The target is a PH domain-containing protein from Archelosauria, possibly just one domain of it.

Target sequence: MDEVVVKQGLLYLQQQQTFGKKWRKFWAVLYRESACSCAHLELFEGSGPPTSEKPKKAESGKKLIKLSNCVHVAEANGDTSSPKETVPFILETTDKRYLLAAESTEVANWVLTLCDLAFAVRVAACSWWWWGVM

Starting nanobody, numbered sequentially along the chain: QVQLQESGGGLVQAGGSLRLSCAASGNPSDLYVMGWYRQAPGKEREFVAAITRRGNTLYADSVKGRFTISRDNAKNTVYLQMNSLKPEDTAVYYCASLSRGYWGQGTQVTVSS

All structures and all shifts in binding described here are computed predictions, untested by experiment.

## Positions 32, 99 and 101

What does Y32N+S99T+G101A do to the starting nanobody?

Predicted binding is weaker, and the mutant has no reliable pose. In the starting design, binder Tyr32 rests against target Val73, Ala74, Glu75 and Val111, Ser99 hydrogen-bonds to the target's Val73 backbone, and Gly101 grazes its Phe119. Any of the three substitutions could be responsible, and the starting design remains the current lead.

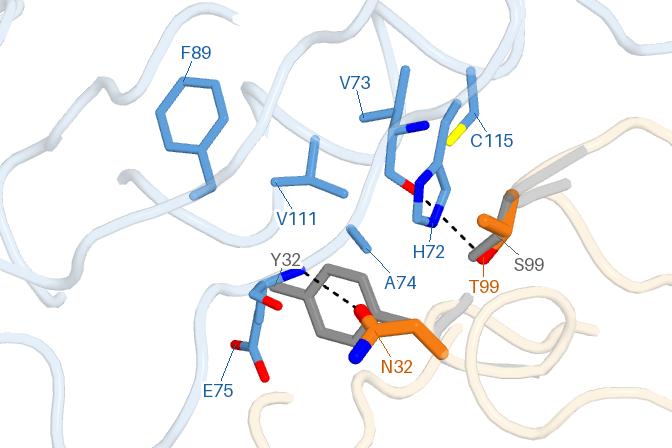
S99T and Y32N near target His72, Val73 and Val111, with old side chains in gray, new ones in orange and target residues in blue. Throughout, dashed lines are the polar contacts of just the one model drawn; the description keeps to bonds found in a majority of the models.

## Position 32

How does Y32G fare by itself?

Computed binding drops sharply, with no dependable pose. Glycine removes the CDR1 ring that covers the target's Val73–Glu75 strand and helical Val111. The interface probably relies on that packing, though glycine may also loosen the loop.

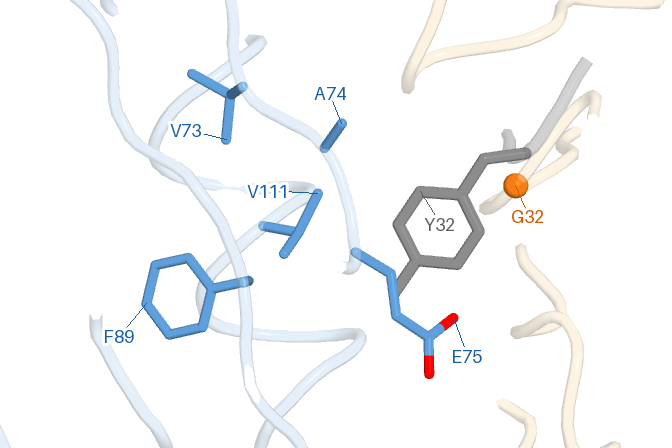
Y32G beside target Val73, Ala74, Glu75, Phe89 and Val111.

## Positions 29 and 53

What follows from S29E+R53I?

The mutant ranks worse and cannot be placed with certainty. In the current lead, Ser29 in CDR1 makes a backbone hydrogen bond to target His72, and Arg53 in CDR2 forms a salt bridge with target Glu75. Isoleucine cannot pair with that charge, but the new glutamate could equally be at fault.

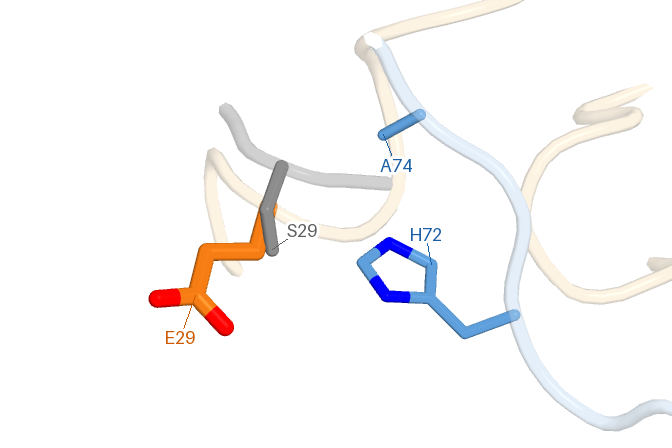
S29E near target His72 and Ala74.

## Positions 33, 53 and 99

How does the combination V33L+R53K+S99T compare?

Predicted binding is much weaker, and no trustworthy pose emerges. Binder Val33 sits against target Leu112 and Cys115, where leucine may be too long. Lysine keeps the charge of Arg53, while threonine adds a methyl group beside Ser99's bonds to the target strand. These substitutions look mild, but their separate effects are unknown.

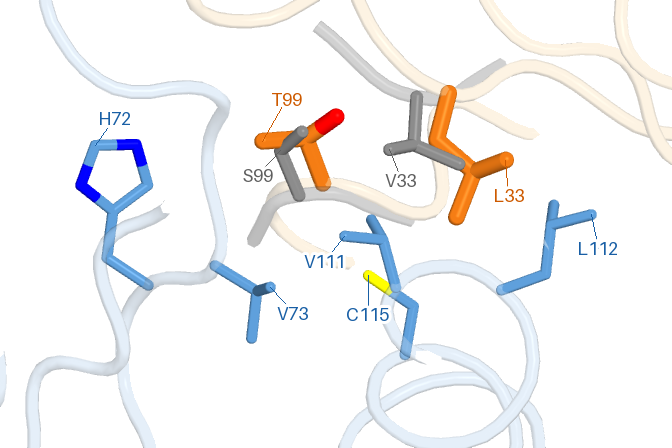
V33L and S99T with target His72, Val73, Val111, Leu112 and Cys115.

## Positions 32 and 50

What happens with Y32W+A50G?

The modelled interface improves, and this mutant becomes the current lead. Binder Trp32 keeps the tyrosine's partners and also reaches target Phe89. In CDR2, Gly50 only brushes target Leu112, which Ala50 lay against. The broader ring plausibly covers more of this nonpolar patch, although its effect is not separated from that of A50G.

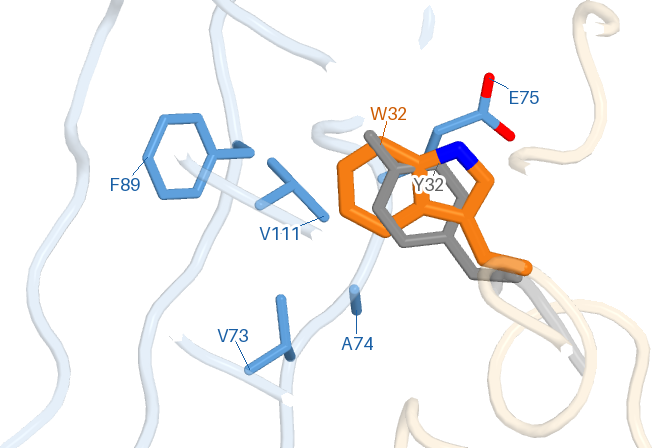
Y32W among target Val73, Ala74, Glu75, Phe89 and Val111.

## Positions 32, 100 and 101

Where does W32F+R100H+G101Y leave the design?

It ranks far worse than the current lead and lacks a credible pose. Phenylalanine offers less surface than Trp32, histidine is shorter than the Arg100 that meets target His72, and tyrosine brings bulk where Gly101 skims target Phe119. Which of these matters most is unresolved.

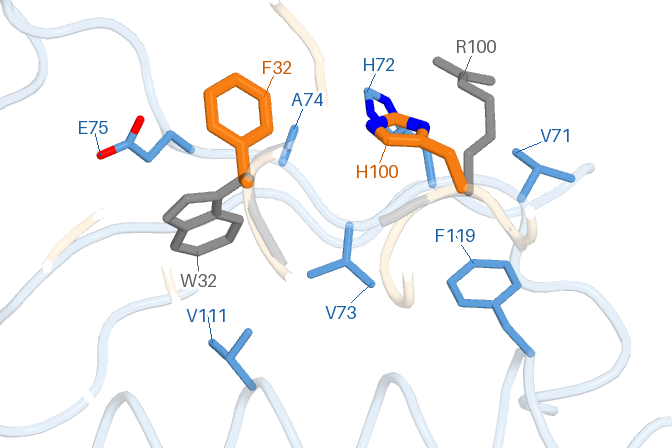
W32F and R100H, overlaid on the earlier design's pose, near target His72, Val73 and Val111.

## Position 53

What is the effect of R53G?

Computed binding goes up, and the substitution is carried forward. In the design it replaces, binder Arg53 has already slipped from its salt bridge and hardly meets target Glu75. Gly53 makes no lasting contact, so the contacts do not explain the gain. Shedding a long, underused side chain or easing the CDR2 turn might help.

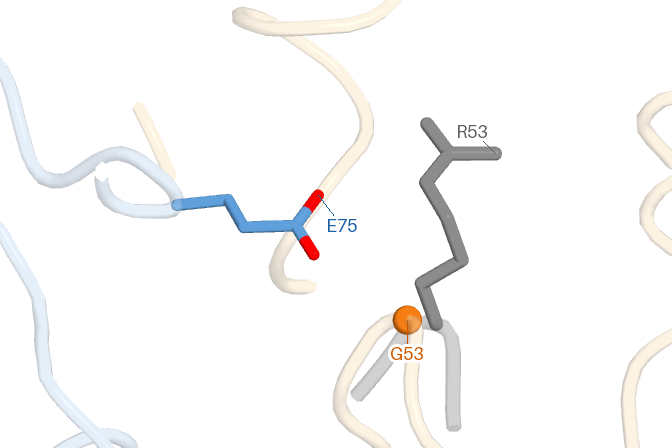
R53G beside target Glu75.

## Positions 33 and 99

How does V33A+S99L turn out?

The modelled interface deteriorates badly, leaving the pose uncertain. Alanine trims binder Val33, which by now nestles against target Val111, Leu112 and Cys115. Leucine replaces Ser99 with a bulkier side chain that cannot hydrogen-bond to target Val73. Either lost packing or crowding at the strand could account for the result.

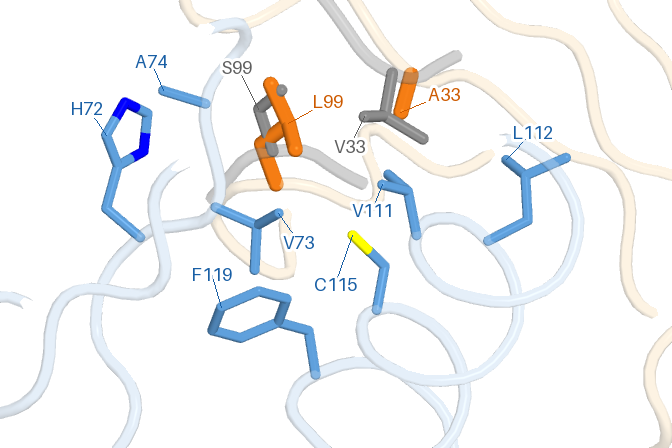
S99L and V33A near target Val73, Val111, Leu112 and Cys115.

## Positions 34, 52 and 97

What comes of M34L+T52I+S97G?

Predicted binding is much stronger, making this the current lead. In CDR2, Thr52 only grazes target Ala108 and Val111, whereas Ile52 settles onto Val107 and Val111. Binder residue 34 stays marginal to target Leu112, and residue 97 has no steady contact in either form.

A nonpolar side chain on a nonpolar helix face is the most visible explanation, but the other substitutions may help shape the loops. The gain comes even though binder Trp32 loses its packing on target Val73 and binder Arg54 loses its salt bridge to target Glu75.

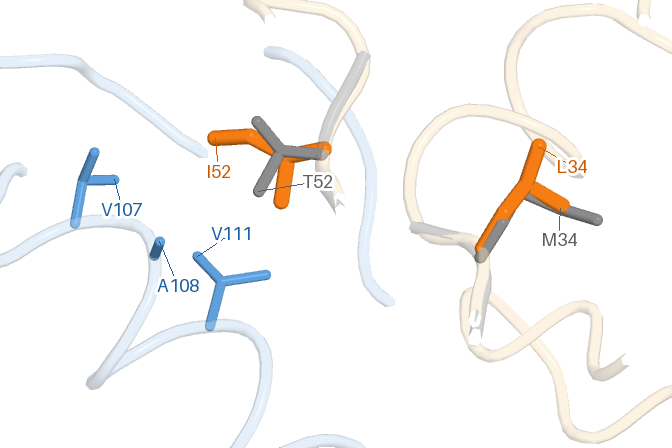
T52I and M34L, with target Val107, Ala108 and Val111.

## Position 52

Does I52L make a difference?

Computed binding is essentially unchanged, so the current lead keeps Ile52. Leucine holds on to target Val107 and Val111 and adds Ala108. This patch seems to accept either shape of aliphatic side chain, and the added contact brings no clear benefit.

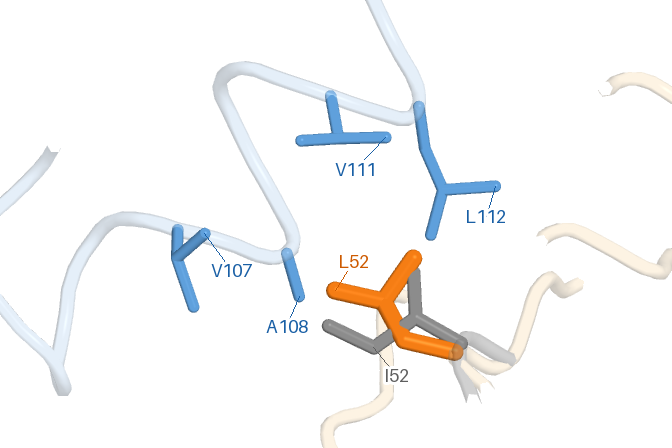
I52L against target Val107, Ala108, Val111 and Leu112.

## Position 98

What does L98W do in CDR3?

The mutant ranks far worse. Binder Leu98 lies on target Cys115, and tryptophan extends that contact to Leu112. However, framework Tyr37 stops packing on target Asp116, and binder Arg100 loses its hydrogen bond to the target's Val71 backbone. The large ring probably pushes neighboring parts of the interface out of position.

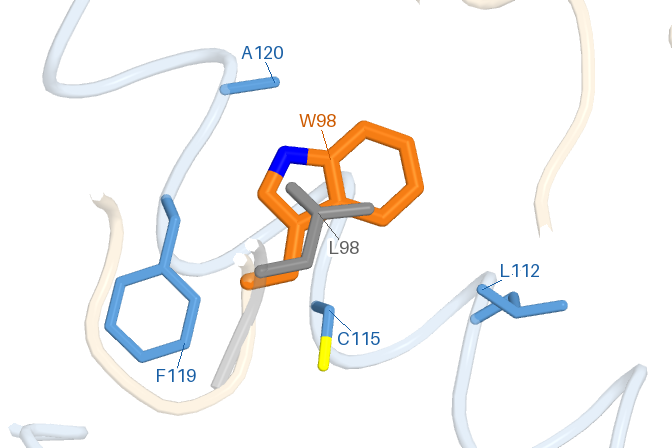
L98W near target Leu112, Cys115, Phe119 and Ala120.

## Position 101

How does the design respond to G101E?

Computed binding falls steeply, and no convincing pose is found. Binder Gly101 has only a glancing contact with target Phe119, yet changing it alone is enough. Alanine and tyrosine here also appear in mutants that rank worse, so CDR3 may need glycine's small size or backbone freedom.

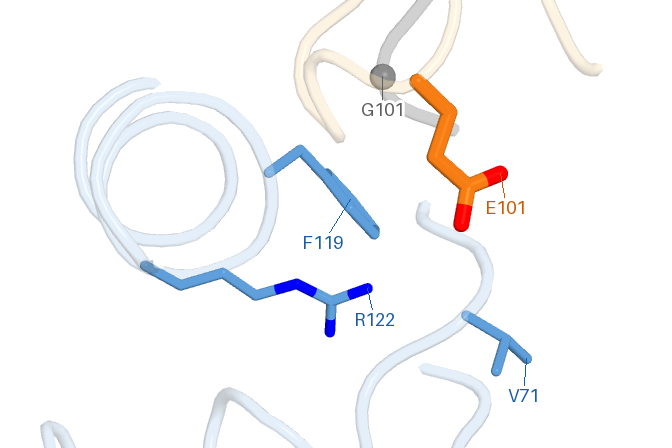
G101E, overlaid on the earlier design's pose, near target Val71, Phe119 and Arg122.

## Positions 33 and 58

What is the result of V33Y+L58I?

Predicted binding is far weaker, without a reliable pose. Tyrosine may not fit where binder Val33 meets the target helix, and isoleucine reshapes Leu58, which leans on target Asn109 and Leu112. Smaller and larger replacements for Val33 all accompany losses, suggesting a snug fit, though none is tested alone.

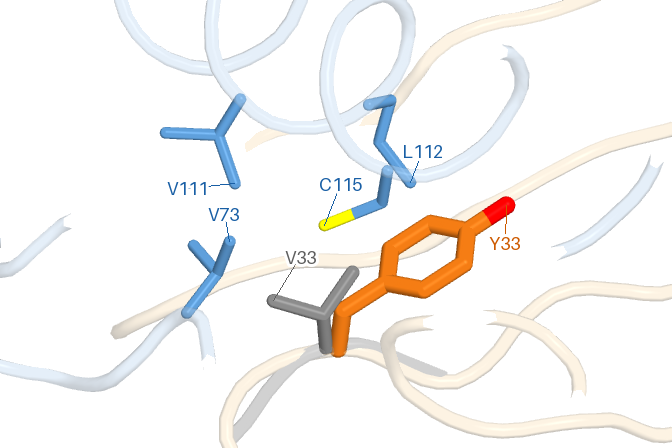
V33Y, overlaid on the earlier design's pose, with target Val73, Val111, Leu112 and Cys115.

## Positions 57, 98 and 100

How does T57I+L98Y+R100L rank?

It ranks far worse. Binder Tyr98 reaches beyond target Cys115 to His72, Val73 and Phe119, hydrogen-bonding to His72 and the Val73 backbone. Leu100 gives up arginine's hold on target Val71 and His72, while binder residue 57 still just brushes target Ala108.

Elsewhere, the binder loses Ser29's bond to His72, Ser99's backbone pairing with Val73 and Arg54's packing on target Val87. As with tryptophan, a large ring at 98 may displace its neighbors, but R100L could also be responsible.

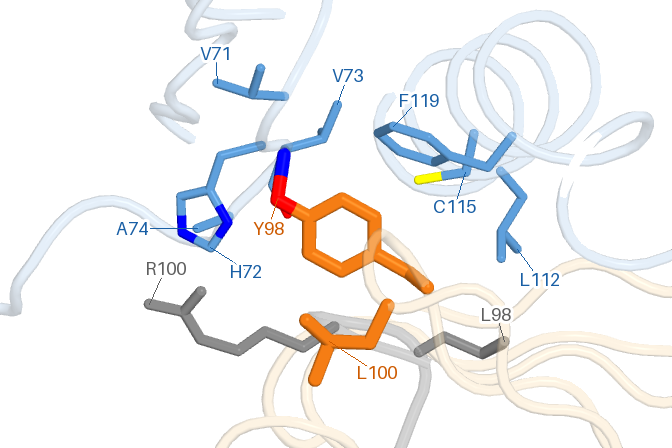
L98Y and R100L near target Val71, His72, Val73, Cys115 and Phe119.

## Positions 30 and 99

What changes with D30L+S99D?

The modelled interface deteriorates severely. Binder Leu30 cannot make Asp30's hydrogen bond to target His72, and neighboring Ser29 loses its bond too. Binder Asp99 merely rests on target Val73, without serine's hydrogen bonds. Both substitutions appear to loosen the polar attachment to this strand, so neither can be singled out.

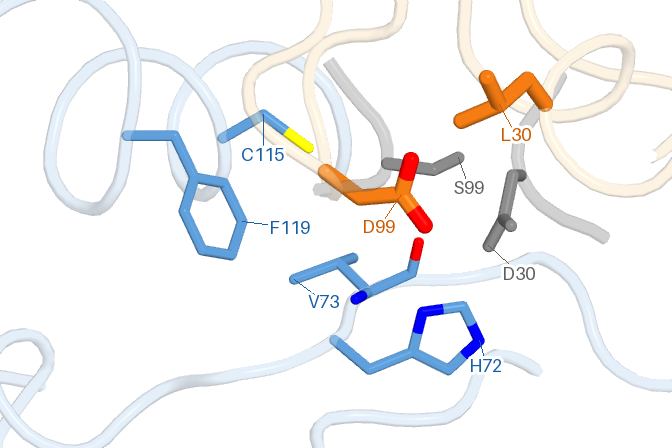
S99D and D30L near target His72, Val73, Cys115 and Phe119.

## The resulting design

Which design ranks best overall?

It is the one carrying Y32W+M34L+A50G+T52I+R53G+S97G, with a confidently modelled interface and much stronger predicted binding than the start.

Its sequence: QVQLQESGGGLVQAGGSLRLSCAASGNPSDLWVLGWYRQAPGKEREFVAGIIGRGNTLYADSVKGRFTISRDNAKNTVYLQMNSLKPEDTAVYYCAGLSRGYWGQGTQVTVSS

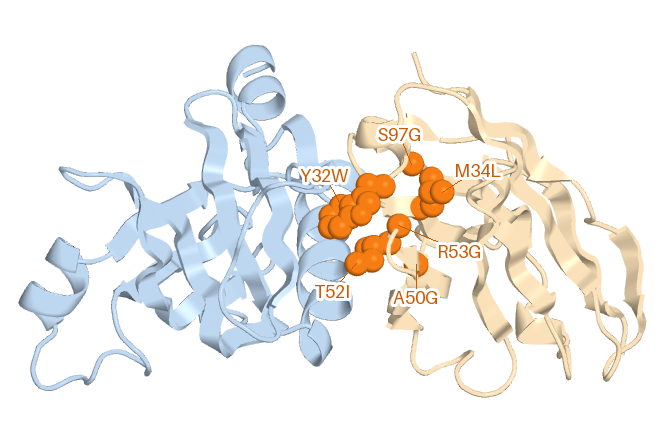
The final complex, with the target in pale blue, the binder in pale orange and side chains that differ from the start as orange spheres.

What does this target want from a binder?

Along the target's Val71–Val73 strand, the predictions favor hydrogen bonds from the backbone of binder Ser29 and from Asp30, Ser99 and Arg100. Every mutant that alters these residues ranks worse, though always with other substitutions alongside.

On the neighboring surface they favor well-fitted nonpolar side chains: tryptophan at binder position 32 reaching target Phe89 and Val111, valine at 33, isoleucine or leucine at 52 over target Val107 and Val111, and leucine at 58 and 98 against target Leu112 and Cys115, respectively. Framework Tyr37 and Trp103 complete the modelled interface around target Asp116 and Ala120. Salt bridges to target Glu75 appear dispensable, and glycine is preferred to arginine at binder position 53.

The predictions argue against stripping the ring from binder position 32, putting a large aromatic at 98 or replacing Gly101. Extra contacts are not favored when they come at the cost of the hydrogen bonds along the target strand.